The target is a DUF458 domain-containing protein from an unclassified Caudoviricetes virus, possibly a single domain of it.

Target sequence: MLRTAVLEEVRAYLGTVSEESRVYIGCDSSRHKDRDGNWMANYTTAIVVHNIDENGLGHGCRVFCDTHKLQDYDQRHDRPAMRMMQEAYHAVEAYQQLEDELIMREVEVHLDVNADPKHGSNCAMSMTMGYVRGVTGRDVMIKPDAFAASYAADHAVRGKFRVLQ

Starting nanobody, numbered sequentially along the chain: DVQLVESGGGLVQPGGSLRLSCAASGDISSFGFIGWYRQAPGKQRELVATIFSNGYTAYADSVKGRFTISRDNAKNTVYLQMNSLRPEDTAVYYCNAVVTIGDKISGPYWGQGTLVTVSS

Computed backbone of the complex, before any changes:
Amino acid sequence: MLRTAVLEEVRAYLGTVSEESRVYIGCDSSRHKDRDGNWMANYTTAIVVHNIDENGLGHGCRVFCDTHKLQDYDQRHDRPAMRMMQEAYHAVEAYQQLEDELIMREVEVHLDVNADPKHGSNCAMSMTMGYVRGVTGRDVMIKPDAFAASYAADHAVRGKFRVLQ
Amino acid sequence: DVQLVESGGGLVQPGGSLRLSCAASGDISSFGFIGWYRQAPGKQRELVATIFSNGYTAYADSVKGRFTISRDNAKNTVYLQMNSLRPEDTAVYYCNAVVTIGDKISGPYWGQGTLVTVSS
């Protein structure tokens, strides 16, 4: 769930742009050790608004980010699946918080998931895509086309405008 | 602090059924998702089934059509109905949850696990 301050900033900005503007929602995670040696995962949700005016002319993008930190248990050998589920949950929650503002707009949900290694089943990938699509009814993108999730992983673009076209 | 307690494991013959329960100390309507994982001896823990706060369910390919995840919010309990059990389903089964209250997220929380043994 987006923190109230971030949510209010996104709502305010969406109120200043046309309904032709497109919205991209993604979440990605990164791991680090805390000062006690415990693995932690930072989950960063990104909202990318591509400002498109009533004539279809693009005016760049604005990126909003919010980060939550959760413990990442070291005993879990399947921790990519756990993080993928958590990323999908964060993205859907952000969508639901903004649903009133998004109802008339094109929205894509971006998941920062790679295809499983070539050893076959990727139940977490299948589960997360189904969850996002089933709850939001929106298009779902994965790597390599999931740029909103990549922006979440790369904090260097946070708070910067980027022209997509 | 959320506590999760699994129960319902045991010894069962191939083709049999078991129902696992994950009882929560908190209101499960505040959980983002609740999942069942399993770990066989010498193997990595793997995701088996998930139920999300909106009721959406998802399953690993290895258990589709045989396992059903469900919840009872009044009892703060999530269930895993396991049918047509196979020896390869032998594992310790864990439930896991993430809790969202307002704009705060806590977890993941893990139960201590329940052993399922499928053997003739």

All structures and changes in binding described here come from computation, and none has been measured.

## Step 1: G32R+F33Y+Y56F+P108F

The starting nanobody is the first baseline. In CDR1, G32 grazes target Y89 and F33 rests on target M85, Q86 and Y89. Y56 in CDR2 lies against target G130 and Y131, hydrogen-bonding to the G130 backbone. P108 in CDR3 meets target Q71, Y73 and M82. What does swapping all four do?

Result: Predicted binding is far weaker, with no reliable pose, and the baseline stays. Three side chains grow, so crowding is plausible, but no single swap can be blamed.

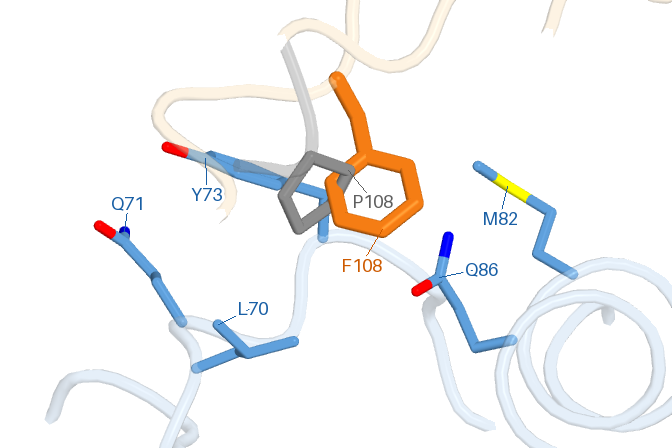
P108F near target L70, Q71, Y73 and M82, with the old side chain gray, the new one orange and target residues blue. Only one of the repeated predictions is pictured each time, with dashes for its possible hydrogen bonds; the text follows the consensus of the predictions, so the two can differ.

## Step 2: A58M

A58 in CDR2 sits against M127 on a target helix. How does a longer hydrophobic side chain fare here?

Result: The variant is predicted to bind much more weakly, and its placement is uncertain. Alanine probably fills the available space already, so it is kept.

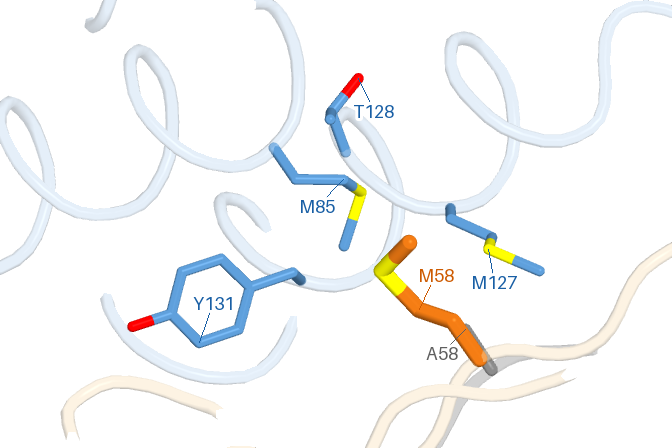
A58M, overlaid on the baseline pose, with target M85, M127 and Y131.

## Step 3: F52H+V98N

F52 in CDR2 contacts target M85 and Y131, and V98 in CDR3 contacts target Q86. What happens when both become polar?

Result: No dependable complex emerges, and predicted binding is much weaker. Burying polar groups without partners may be costly, though either swap could be responsible. Neither is kept.

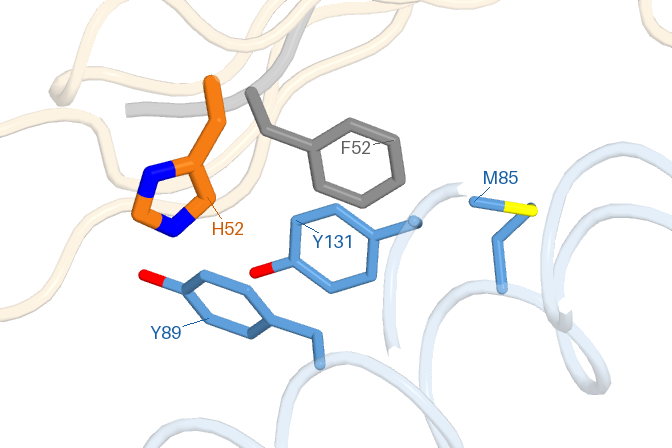
F52H among target M85, Y89 and Y131.

## Step 4: F52Y

This swap keeps the ring of F52, which touches target M85 and Y131, and adds a hydroxyl. What is the effect?

Result: The hydroxyl alone makes predicted binding far weaker and leaves the pose unresolved. This suggests a snug, nonpolar site, and F52 stays.

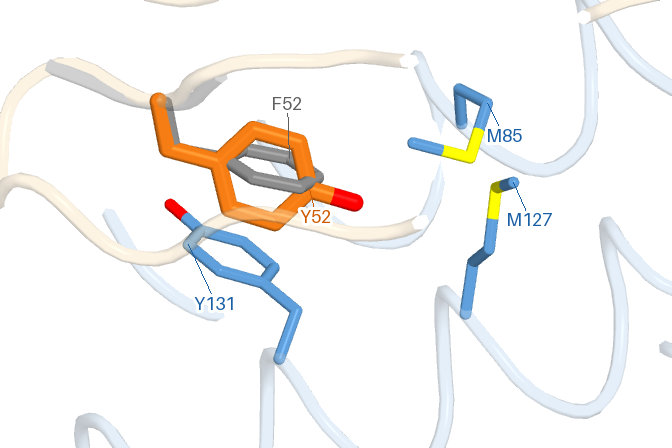
F52Y, superimposed on the baseline pose, beside target M85, M127 and Y131.

## Step 5: F33L

F33 in CDR1 lies along a target helix at M85, Q86 and Y89. What follows from trading its ring for leucine?

Result: The nanobody is predicted to bind more tightly and becomes the baseline. L33 retains target M85 and Q86 but gives up Y89. Binder Y56 gains a hydrogen bond to the target Y131 backbone, while binder T100 and D103 reach target M1 and R3, respectively. A smaller hydrophobic group may let the surrounding loops settle better.

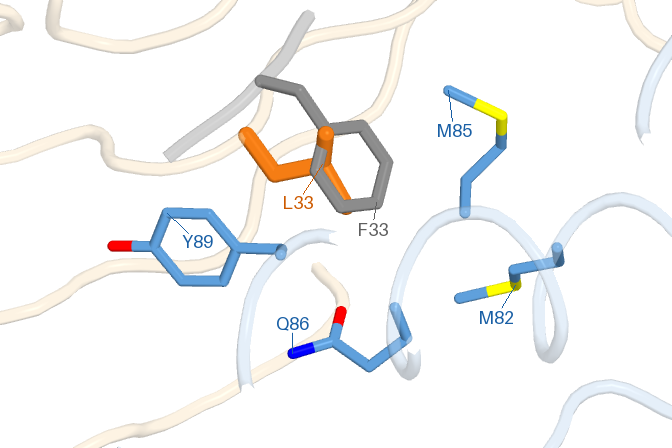
F33L facing target M82, M85, Q86 and Y89.

## Step 6: I34T+G102P+K104G+S106Y

I34 in CDR1 has no lasting contact with the target. In CDR3, G102 and K104 brush target M1, and S106 brushes target L70. How do swaps at these marginal positions play out?

Result: Predicted binding is weaker, so the baseline holds. None of the new residues gains a firm contact. Binder Y56 loses its bond to the target Y131 backbone, and binder D103 no longer rests on target R3. Altered loop shape could explain these indirect losses.

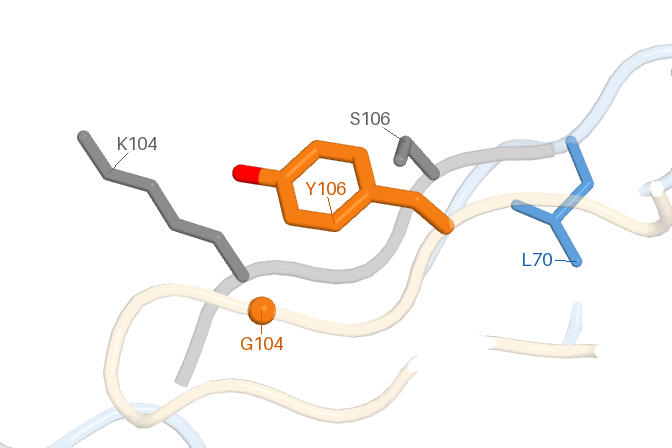
K104G and S106Y, shown with target L70.

## Step 7: F52L+A58P+Y59D+D103E

In CDR2, F52 now touches target M85, Y89 and Y131, A58 rests on target M127, and Y59 skims it. D103 in CDR3 meets target R3 and hydrogen-bonds to target T4. What comes of changing them together?

Result: The variant lacks a credible pose and is predicted to bind far more weakly. Losing the ring at 52 or constraining the backbone with proline at 58 might each contribute. All four swaps are dropped.

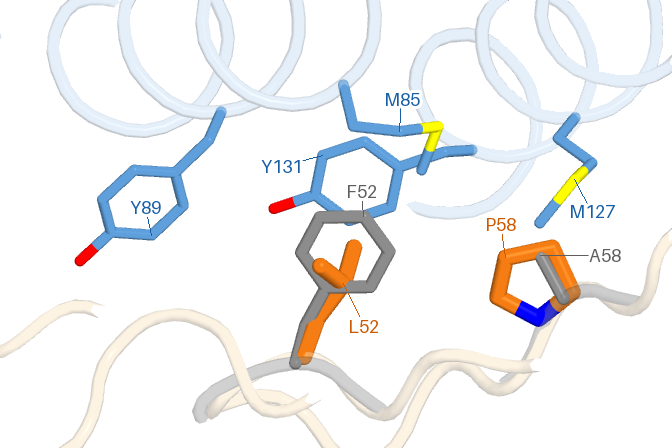
F52L and A58P, placed on the baseline pose, with target M85, Y89, M127 and Y131.

## Step 8: N96Y+V98T+K104G+P108L

These all lie in CDR3. N96 only just reaches target M82, V98 contacts target Q86, K104 grazes target M1, and P108 rests on target M82. How does the remodelled loop perform?

Result: Predicted binding is stronger, the pose shifts, and this is the new baseline. Y96 covers target M82, while T98 meets target L70. L108 lies against target L70 and D72. The backbones of G104 and L108 hydrogen-bond to those of target K69 and Q71, respectively, and framework Y37 bonds to the target M82 backbone. Some contacts go, including those with target M1.

CDR3 appears to pair with a target strand, which leucine could help by supplying the backbone NH that proline lacks. Credit belongs to the set, however: K104G was also part of step 6.

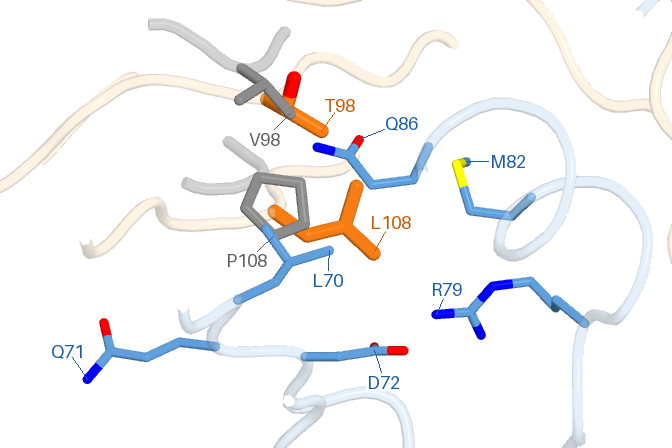
P108L and V98T near target L70, Q71, D72, M82 and Q86.

## Step 9: F52W+Y96V+G104F+L108S

Binder F52 sits among target M85, Y89 and Y131, and binder Y96 covers target M82. In CDR3, G104 and L108 bond to the target strand's backbone, with L108 also touching target L70 and D72. What if two grow and two shrink?

Result: Predicted binding is much weaker, without a trustworthy pose, and the baseline is unchanged. Crowding and lost hydrophobic contact are both possible causes.

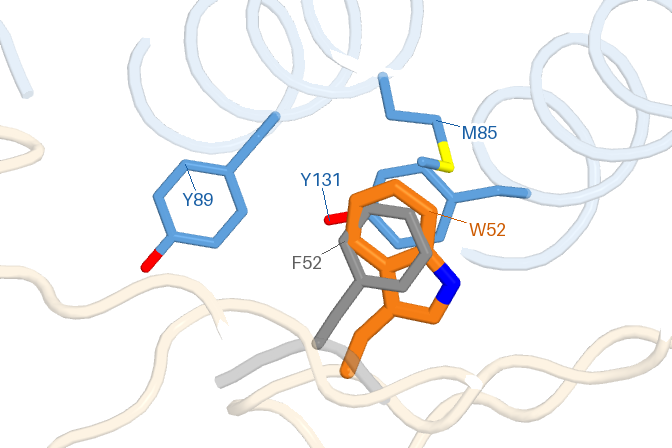
F52W with target M85, Y89 and Y131.

## Step 10: L108S

Binder L108 contacts target L70 and D72 and shares a backbone hydrogen bond with target Q71. What does serine do on its own?

Result: This variant is predicted to bind far more weakly, so L108 stays. S108 keeps the backbone bond, adds another hydrogen bond to target Q71 and still touches target L70, but loses D72. Binder L47 also leaves target A81, and binder S106 loses a backbone bond to target H68. Strand pairing is apparently not enough, and leucine's hydrophobic bulk likely matters too.

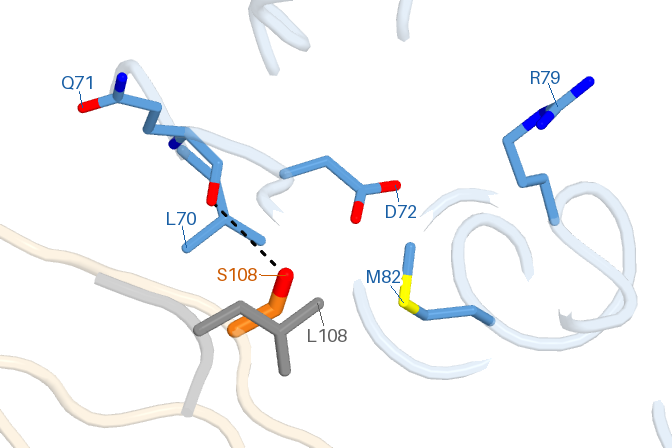
L108S beside target L70, Q71, D72 and M82.

## Step 11: Y59M+S106D

Y59 in CDR2 makes only glancing contact with target M127. S106 in CDR3 hydrogen-bonds to target H68 and pairs with the backbone of target K69 and Q71. How do methionine and aspartate compare?

Result: Predicted binding is about the same, and the baseline is retained. M59 remains peripheral. D106 preserves the strand pairing and a bond to target H68, and touches target L70. A small polar residue seems able to do serine's job.

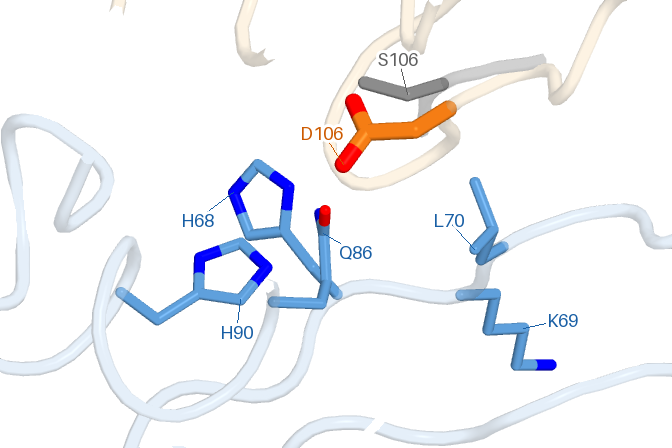
S106D near target H68, K69, L70 and H90.

## Step 12: S106I+L108P

Binder S106 bonds to target H68, K69 and Q71, while binder L108 bonds to target Q71 and contacts L70 and D72. What happens with isoleucine at 106 and the original proline at 108?

Result: The design is predicted to bind much more weakly and is set aside. I106 merely brushes target L70, and P108 meets target Q71, Y73 and M82. Both positions lose their hydrogen bonds, although binder G107 picks up a backbone bond to target Q71. The loop probably slips out of its earlier alignment with the strand.

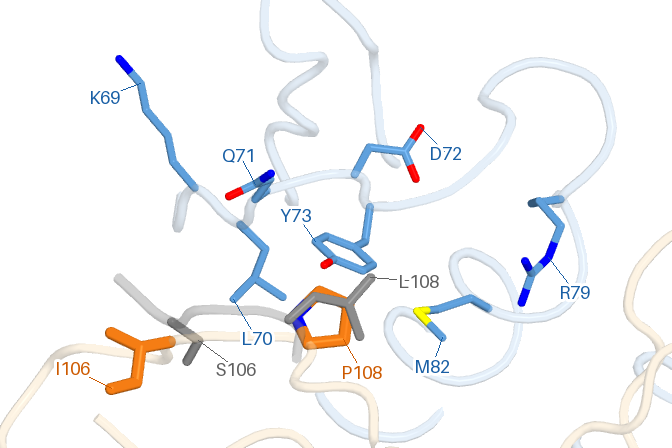
L108P and S106I along target K69, L70, Q71, D72 and Y73.

## Step 13: G32A+Y56N+S106P+G107E

Binder G32 skims target Y89. Binder Y56 bonds to target G130 and covers G130, Y131, G134 and V135. In CDR3, S106 bonds to target H68, K69 and Q71, and G107 lightly touches target L70 and Q71. Where do these swaps lead?

Result: No convincing pose is found and predicted binding is far weaker, so none is kept. Proline removes a backbone NH from the pairing segment and asparagine removes a broad ring. Either could matter.

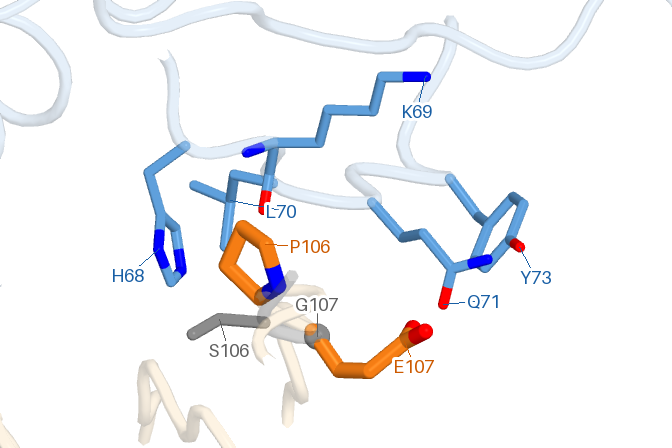
S106P and G107E, laid over the baseline pose, with target H68, K69, L70 and Q71.

## Step 14: G32D+N54Q

G32 in CDR1 hardly reaches target Y89, and N54 in CDR2 only grazes target Q96, Y131 and V135. What do longer polar side chains do here?

Result: The pair is predicted to bind more tightly and forms the new baseline. D32 lies against target Y89 and hydrogen-bonds to it. Q54 contacts target Q96, Y131 and V135, bonding to the first two. Binder S53 also gains a bond to target Y89, and binder T98 one to target Q86. The added reach likely turns near misses into contacts, though each swap's share is unknown.

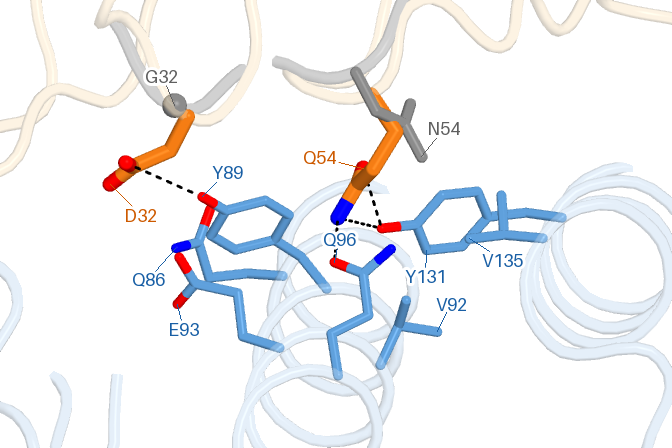
N54Q and G32D with target Y89, Q96, Y131 and V135.

## Step 15: Y56F+I105V

Y56 in CDR2 bonds to the target G130 backbone and covers target G130, Y131 and V135. I105 in CDR3 rests on target Q71. What does trimming both do?

Result: Predicted binding is essentially unchanged, and the baseline stands. F56 loses the hydrogen bond but covers the same residues, and V105 still meets target Q71. The ring at 56 seems to matter more than its hydroxyl.

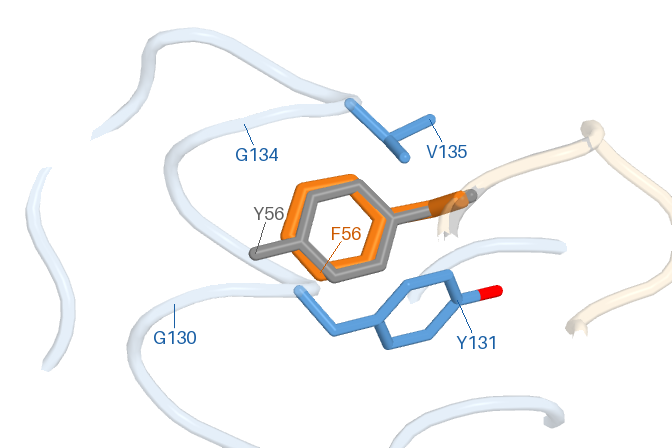
Y56F against target G130, Y131, G134 and V135.

## Step 16: I105L

Binder I105 contacts Q71 on the target strand. Does moving the branch in its side chain make a difference?

Result: The variant is predicted to bind about as tightly, and I105 is kept. L105 touches target K69 as well as Q71, and binder S106 meets target L70, with no clear benefit. This position appears tolerant of different aliphatic shapes.

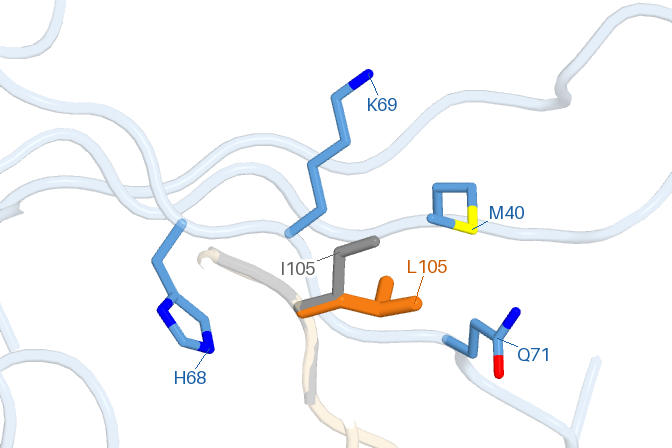
I105L near target H68, K69 and Q71.

## Step 17: F52W+S53L+I105H+L108K

In CDR2, F52 contacts target M85, Y89 and Y131, and S53 hydrogen-bonds to target Y89. In CDR3, I105 touches target Q71, while L108 bonds to it and lies against target L70, D72 and M82. How does this combination fare?

Result: Predicted binding is far weaker, the pose is undetermined, and the baseline remains. Extra bulk at 52, a lost hydroxyl at 53 and a charge at 108 are all plausible causes.

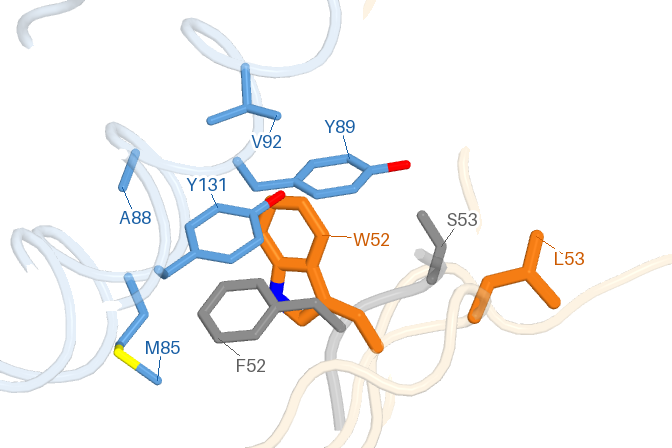
F52W and S53L, set on the baseline pose, with target M85, Y89, V92 and Y131.

## What the target wants

The best design comes from step 14 and carries G32D+F33L+N54Q+N96Y+V98T+K104G+P108L. It is predicted to bind far more tightly than the starting nanobody, with a confidently modelled interface.

Final sequence: DVQLVESGGGLVQPGGSLRLSCAASGDISSFDLIGWYRQAPGKQRELVATIFSQGYTAYADSVKGRFTISRDNAKNTVYLQMNSLRPEDTAVYYCYATVTIGDGISGLYWGQGTLVTVSS

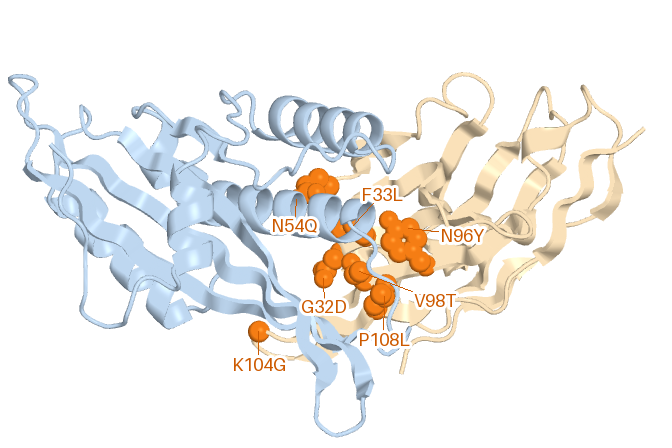
The final complex, with the target pale blue, the binder pale orange and side chains that differ from the start as orange spheres.

The predictions favor closely fitted hydrophobic residues over the target's helices at M82, M85, Y89, M127 and Y131. On the binder, that means leucine at 33, phenylalanine at 52, alanine at 58 and an aromatic ring at 56, supported by L47, T50 and Y96. Around this patch, they favor polar side chains that reach hydrogen-bond partners: D32 and S53 for target Y89, Q54 for target Q96 and Y131, and T98 for target Q86.

They also favor a CDR3 that pairs with the target strand at K69 and Q71, with glycine at 104, a small polar residue at 106 and leucine at 108. Position 105 accepts isoleucine, leucine or valine.

The clearest things to avoid are a hydroxyl on the ring at 52, a long side chain at 58 and serine at 108, each of which alone makes predicted binding much weaker. Other replacements at 52 and prolines at 106 or 108 also look unfavorable, though that evidence comes only from combined swaps.